Engineer: The target is the DUF7296 domain-containing protein from Paracoccus sulfuroxidans: MMFYTFNQNNTGGAFDLTEALTHFVIVEAESADEANAKLIALGGYFDGCSIGRDCWCCGDRWYPAREGEGSDAPEVYDRHPRDYDAGEYSKRWMPAGKEIVVHHEGKPAEWF

The starting nanobody, numbered sequentially, is: EVQLVESGGGLVQAGGSLRLSCVASGITLSLDTMAWYRQPPGNERDWVATIYKTVPVYADSVKGRFTVSRDNAKNTLYLQMNSLEPEDTATYYCWDYRRRIWGQGTLVTVSS

This is the structural model for those sequences.
């Protein structure tokens, strides 16, 4: 099992925030394709411009993970989510303390 | 014209099995992202499973009991449902992610 990080773009000037989807979404999976399937199941989507969900001027909100991008632990820019200060990644349109979510296999999700 | 048609639903005793089919016309399903959802009576539509390329992912409530597969020769997506429980009673829908279309649904009733 590896961890795959999805960094959503703020397409249209905002992040698409739900309980399951934050600025950085990390999923535990056995492969990049499994991670991609899990992101879709959580409410994400790929090829947003091509399918009419995202504006071409802003680009796709989500990009699929590639093989080899997995890590042994949850990481955003090579640091565990627990190691970030709360305000370090805050944006004016994103709630404090909900910048990162980790979806574990067989365990409850964790928010940071 | 693009259509998804589900079939294979019916009345089954708890512990039994059913195989649902979703036949597509007007598109080729081979690597399309597809999903199964279900709507229990009087409730919201719940996610059941997604297949991304060849990789399926499942809701926790159905893992180990349900299996998604494809038959490219028949342009058909399957949901094999084993060890059925009364809580699985619902109308089951297939969903094409790219085209954002639903099938008409097929009713599964599991009696205790």
């Amino acid at each position: 099992m590896m961890f795959y990080t999805f960094n959503q773009n703020n397409t249209g000037g905002a992040f698409d925030l739900t309980e399951a989807l934050t600025h950085f979404v990390i999923v535990e999976a056995e492969s990049a394709d499994e991670a991609n399937a899990k992101l879709i199941a959580l409410g994400g989507y790929f090829d947003g411009c091509s399918i009419g969900r995202d504006c071409w001027c802003c680009g796709d909100r989500w990009y699929p993970a590639r093989e080899g991008e997995g890590s042994d632990a949850p990481e955003v820019y090579d640091r565990h989510p627990r190691d970030y200060d709360a305000g370090e990644y805050s944006k004016r349109w994103m709630p404090a303390g909900k910048e990162i979510v980790v979806h574990h296999e067989g365990k409850p999700a964790e928010w940071f | 014209e693009v259509q998804l048609v589900e079939s294979g639903g019916g009345l089954v005793q708890a512990g039994g099995s059913l195989r649902l089919s979703c036949v597509a016309s007007g598109i080729t399903l081979s690597l399309d992202t597809m999903a199964w959802y279900r709507q229990p009576p009087g409730n919201e539509r719940d996610w059941v499973a997604t297949i991304y390329k060849t990789v399926p992912v499942y809701a926790d409530s159905v893992k180990g009991r349900f299996t998604v597969s494809r038959d490219n020769a028949k342009n058909t997506l399957y949901l094999q449902m084993n060890s059925l429980e009364p809580e699985d009673t619902a109308t089951y829908y297939c969903w094409d992610y790219r085209r954002r279309i639903w099938g008409q649904g097929t009713l599964v009733t599991v009696s205790s």

Analyst: All structures and binding outcomes here are computer predictions, not measurements.

Engineer: The first candidate puts tryptophan in place of the binder's Val57 and Tyr97, and tyrosine in place of Arg100. Harmful or helpful?

Analyst: Very harmful to predicted binding against the template, our best design so far. Originally these residues touch the target's Ala37, Ile40 and Arg53, respectively. The candidate has no reliable placement; added bulk may be responsible, but no mutation is isolated.

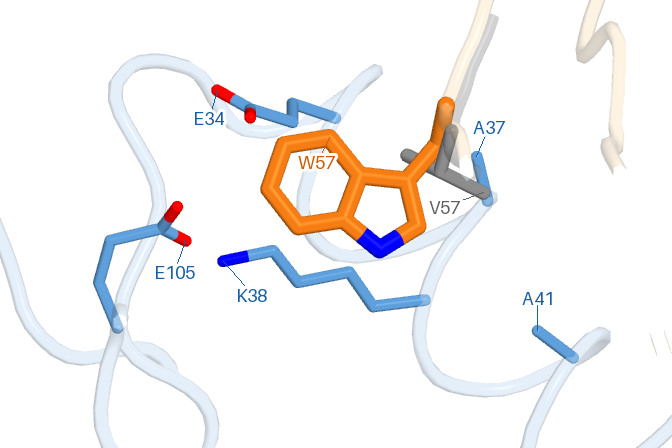
Tryptophan replacing Val57 near target Glu34, Ala37 and Lys38, with the old side chain gray, the new orange and the target blue. In every panel, a dashed line is a polar contact in that particular model; only those that persist from model to model count as bonds in the text.

Engineer: True or false: asparagine in place of Val55 binds less tightly than the template.

Analyst: True, far less tightly in the prediction. This CDR2 valine rests against the target's helical Asp33 and Glu34, while asparagine yields no dependable pose. Despite those acidic neighbors, the spot may suit a nonpolar group.

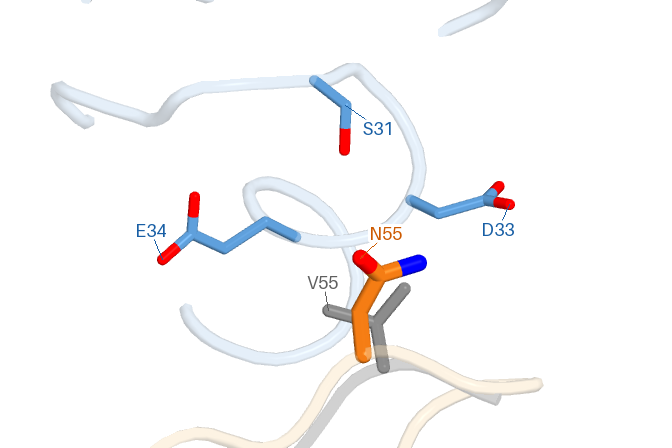
Asparagine replacing Val55 near target Asp33 and Glu34.

Engineer: Does lysine in place of Tyr52 weaken or strengthen the association?

Analyst: It is predicted to weaken it greatly. From CDR2, the tyrosine spans the target's Asp33, Asn36, Ala37, Ile40 and Phe46. The lysine variant finds no convincing position, perhaps because a thin, charged chain cannot replace a broad ring.

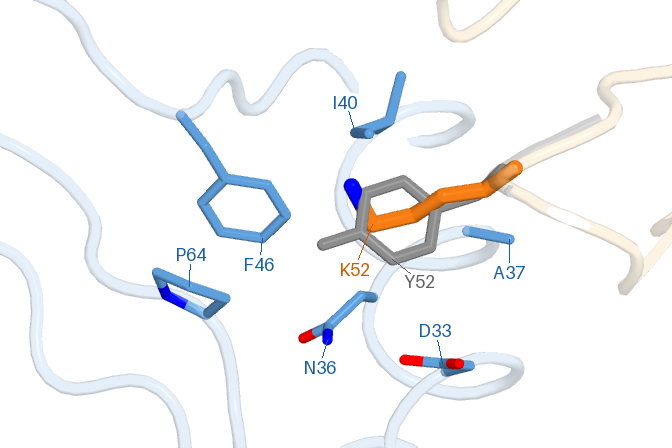
Lysine replacing Tyr52 near target Asn36, Ile40 and Phe46.

Engineer: What do arginine in place of Val55, leucine in place of Tyr97 and tryptophan in place of Arg100 do to the grip?

Analyst: They loosen the modelled grip drastically. The original residues meet the target's Asp33, Glu34, Ile40 and Arg53. Adding positive charge near the acids and removing it near the arginine sounds attractive, yet no trustworthy pose emerges.

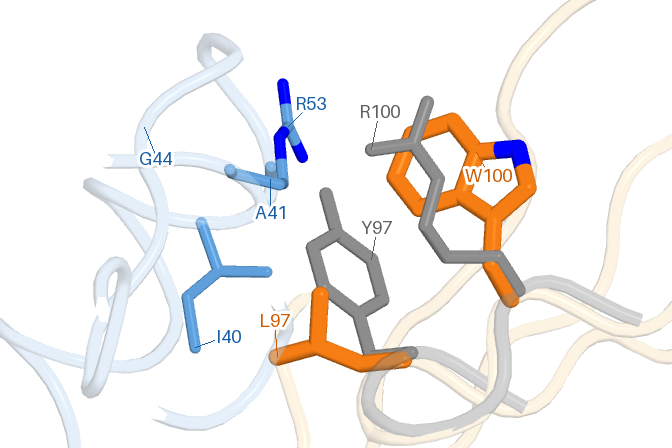
Tryptophan replacing Arg100 and leucine replacing Tyr97, with target Ile40 and Arg53.

Engineer: What's the verdict on histidine in place of Tyr52?

Analyst: Unfavorable: much weaker predicted binding, with no settled pose. Histidine keeps a ring, but a smaller, more polar one that probably cannot cover the target patch around Ile40 and Phe46.

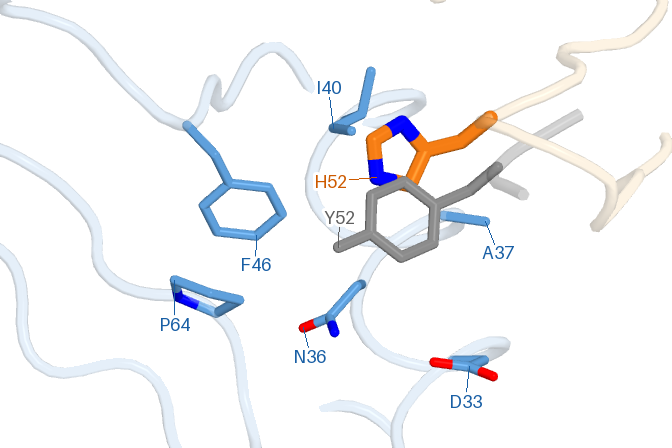
Histidine replacing Tyr52 near target Ile40 and Phe46.

Engineer: Gain, loss or no change from isoleucine in place of Val55?

Analyst: A predicted loss. Isoleucine still touches the target's Asp33 and Glu34, and the binder's Tyr97 even picks up target Tyr45. The contacts don't explain the drop, though room for an extra carbon may be limited.

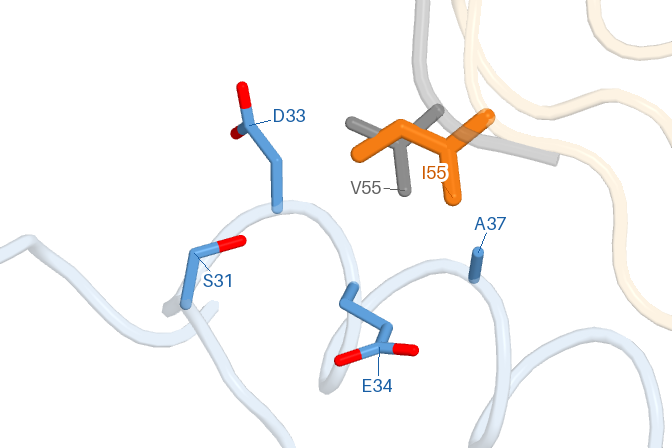
Isoleucine replacing Val55 near target Asp33 and Glu34.

Engineer: Are arginine in place of Tyr52, leucine in place of Val55 and threonine in place of Arg98 harmful or helpful?

Analyst: Severely harmful, the prediction suggests, leaving no credible pose. Both altered CDR2 residues normally lie on the target helix, and Arg98 in CDR3 meets target Ile51. Losing Tyr52 could suffice, but the blame can't be divided.

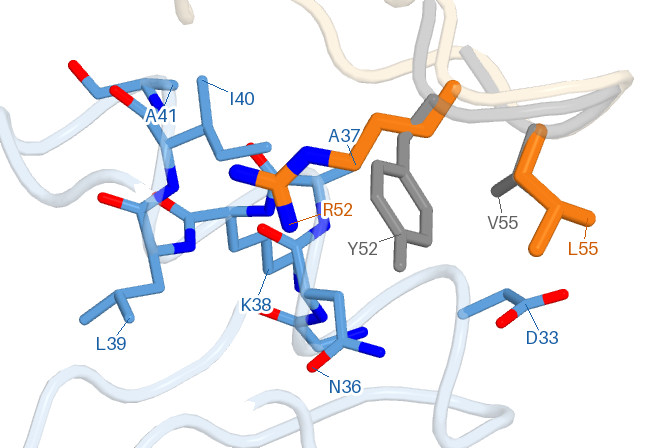
Arginine replacing Tyr52 and leucine replacing Val55 near target Asp33, Ala37 and Ile40.

Engineer: True or false: lysine in place of Tyr97 binds less tightly than the template.

Analyst: True, by a wide computed margin. This CDR3 tyrosine leans on the target's Ile40, whereas the lysine variant cannot be placed with confidence. A flexible, charged chain is probably a poor partner for that hydrophobic residue.

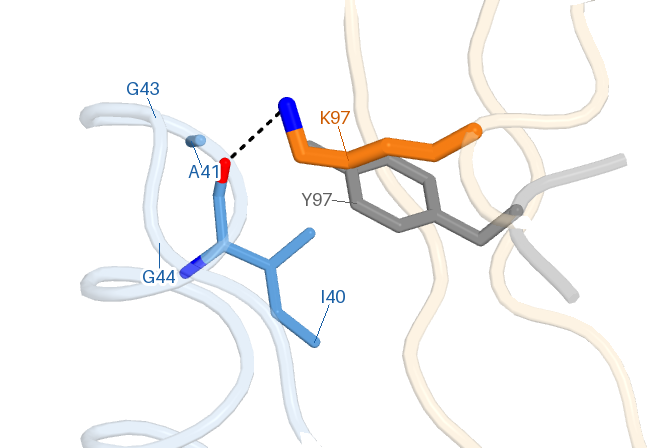
Lysine replacing Tyr97 near target Ile40 and Gly44.

Engineer: Do histidine in place of Tyr52, threonine in place of Val55 and glutamine in place of Arg98 weaken or strengthen the association?

Analyst: They weaken it sharply in the prediction, and the pose is uncertain. His52 alone already does that, so we learn little about threonine beside the target's Asp33 and Glu34, or glutamine near its Ile51.

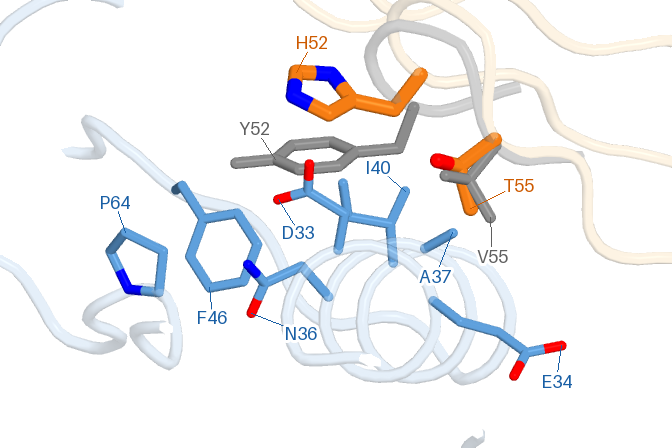
Histidine replacing Tyr52 and threonine replacing Val55 near target Asp33, Glu34 and Phe46.

Engineer: How does the grip respond to glycine in place of Thr28, arginine in place of Lys53 and histidine in place of Tyr97?

Analyst: The predicted grip strengthens, and this becomes the template. His97 keeps the contact with target Ile40 and adds a hydrogen bond to the backbone of target Gly44. The binder's Arg53 preserves the salt bridge to target Asp33, while position 28 in CDR1 makes no lasting contact either way. The binder's Arg98 loses target Ile51. The hydrogen bond plausibly helps, but the mutations aren't tested separately.

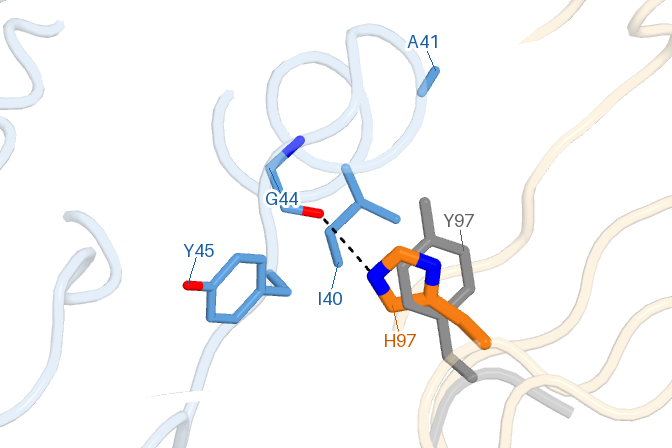
Histidine replacing Tyr97 near target Ile40, Gly44 and Tyr45.

Engineer: What's the verdict on glutamine in place of Tyr52, isoleucine in place of Val55 and lysine in place of Arg100?

Analyst: Unfavorable: far weaker computed binding than the new template, without a reliable pose. The ring covering the target helix is gone, and Ile55 already hurts alone, so lysine's effect beside target Arg53 is hidden.

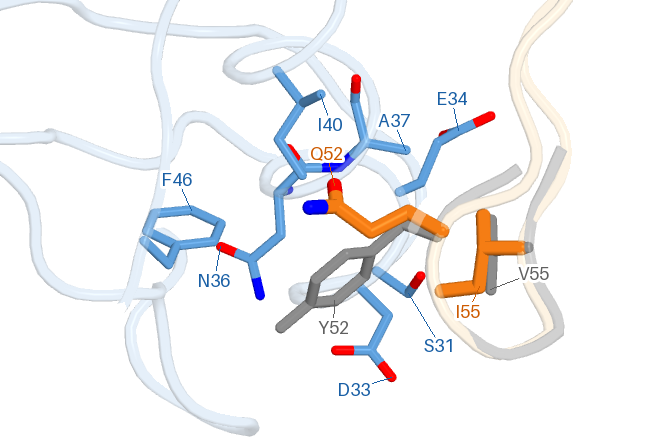
Glutamine replacing Tyr52 and isoleucine replacing Val55 near target Asp33, Glu34 and Ile40.

Engineer: Gain, loss or no change from isoleucine in place of Thr33, alanine in place of Val55 and tyrosine in place of Arg98?

Analyst: No real predicted change, so the template stays. Ile33 still meets target Ile40, and Ala55 the target's Asp33 and Glu34. Tyr98 trades the template's salt bridge with target Asp47 for a hydrogen bond, and packs against that residue and Ile51. Target Ile40 gains the binder's Thr50 but loses its Tyr52. These shifts may cancel out.

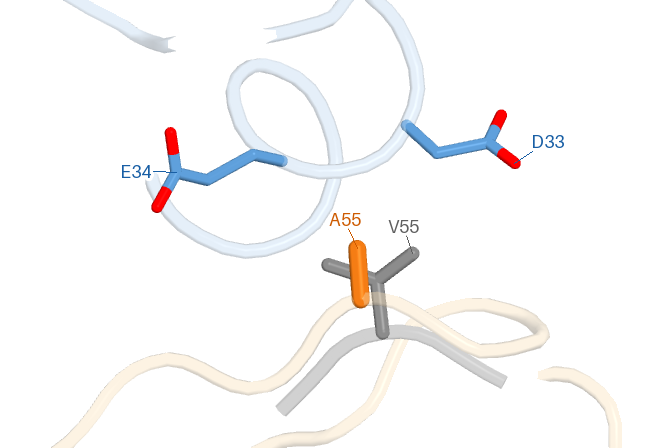
Alanine replacing Val55 near target Asp33 and Glu34.

Engineer: Is lysine in place of Arg100, by itself, harmful or helpful?

Analyst: Harmful to modelled binding. Both side chains lie against the target's Arg53 despite the shared positive charge, so the contacts don't reveal why. Arginine's flat end can stack on another arginine, which lysine may fail to imitate.

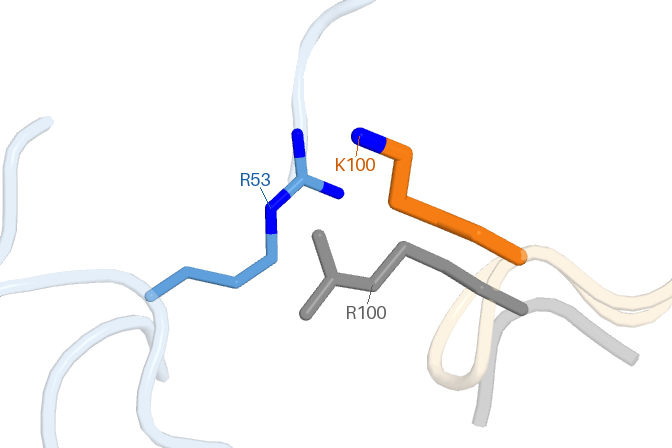
Lysine replacing Arg100 near target Arg53.

Engineer: True or false: valine in place of Leu29 binds less tightly than the template.

Analyst: False; it is predicted to bind more tightly and becomes the template. Neither residue consistently touches the target, so any benefit is presumably indirect, perhaps through the shape of CDR1.

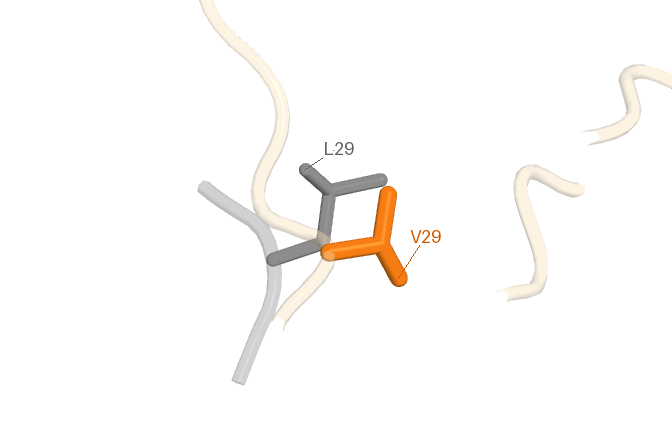
Valine replacing Leu29, with no target residue close enough to draw.

Engineer: Do aspartate in place of Thr54, alanine in place of Val55 and asparagine in place of Arg99 weaken or strengthen the association?

Analyst: Neither, in the prediction. Positions 54 and 99 lack steady target contacts before and after. Ala55 still reaches the target's Asp33 and Glu34, and the binder's Thr50 again picks up target Ile40. Shrinking position 55 seems tolerable here.

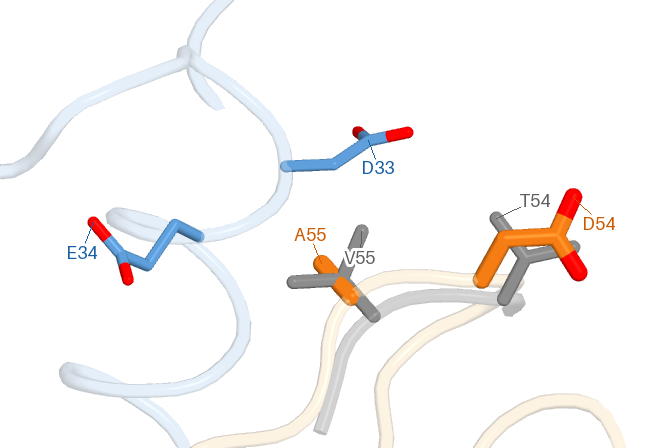
Alanine replacing Val55 and aspartate replacing Thr54 near target Asp33 and Glu34.

Engineer: What does asparagine in place of Ser30 do to the grip?

Analyst: The predicted grip is essentially unchanged. This CDR1 position has no regular target partner with either small polar residue, which probably explains the indifference.

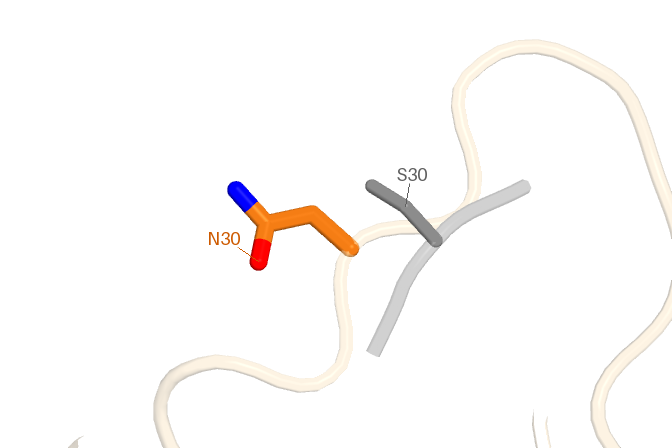
Asparagine replacing Ser30, with no target residue close enough to draw.

Engineer: What's the verdict on asparagine in place of Ser30, aspartate in place of Thr54 and alanine in place of Val55 together?

Analyst: Indifferent: computed binding stays about level, and the template is kept. Positions 30 and 54 still make no steady contact, and Ala55 retains the target's Asp33 and Glu34. The binder's Thr50 gains target Ile40 once more, without evident benefit.

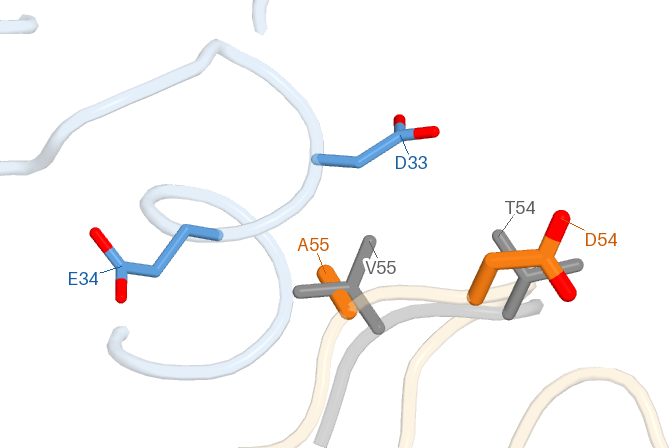
Alanine replacing Val55 and aspartate replacing Thr54 beside target Asp33 and Glu34.

Engineer: Which design is best overall?

Analyst: The one carrying Gly28, Val29, Arg53 and His97. Its predicted binding is far better than the start's, with moderate confidence in the interface: EVQLVESGGGLVQAGGSLRLSCVASGIGVSLDTMAWYRQPPGNERDWVATIYRTVPVYADSVKGRFTVSRDNAKNTLYLQMNSLEPEDTATYYCWDHRRRIWGQGTLVTVSS

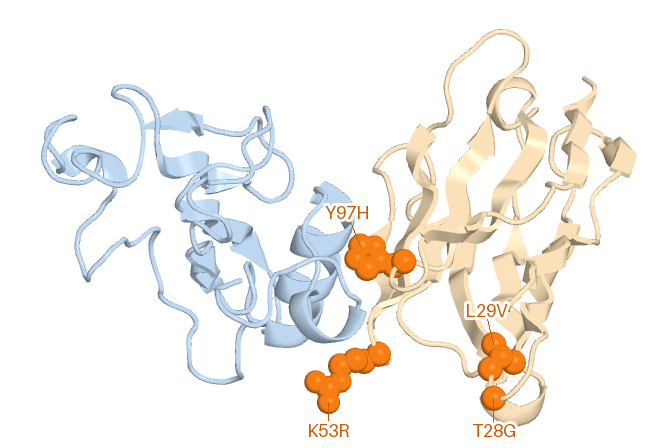
The final complex, target pale blue and binder pale orange, with changed side chains as orange spheres.

Engineer: What does this target want from a binder?

Analyst: The predictions favor covering the target's helix from Asp33 to Ala41. Tyr52 supplies the broad ring, supported by the binder's Thr33, Val57 and framework Trp47. Position 55 suits a small nonpolar residue: valine, or alanine in the combinations tried. The binder's Arg53 pairs with target Asp33, and framework Lys63 with target Glu105.

In CDR3, they favor a ring at 97, where histidine touches the target's Ile40 and Tyr45 and hydrogen-bonds to its Gly44 backbone. Arg98 reaches target Asp47 and Ile51, though tyrosine is tolerated in combination. Away from the interface, valine is preferred to leucine at 29.

They argue against replacing Tyr52 with smaller or charged residues, putting asparagine or isoleucine at 55, or using lysine at 97 or 100.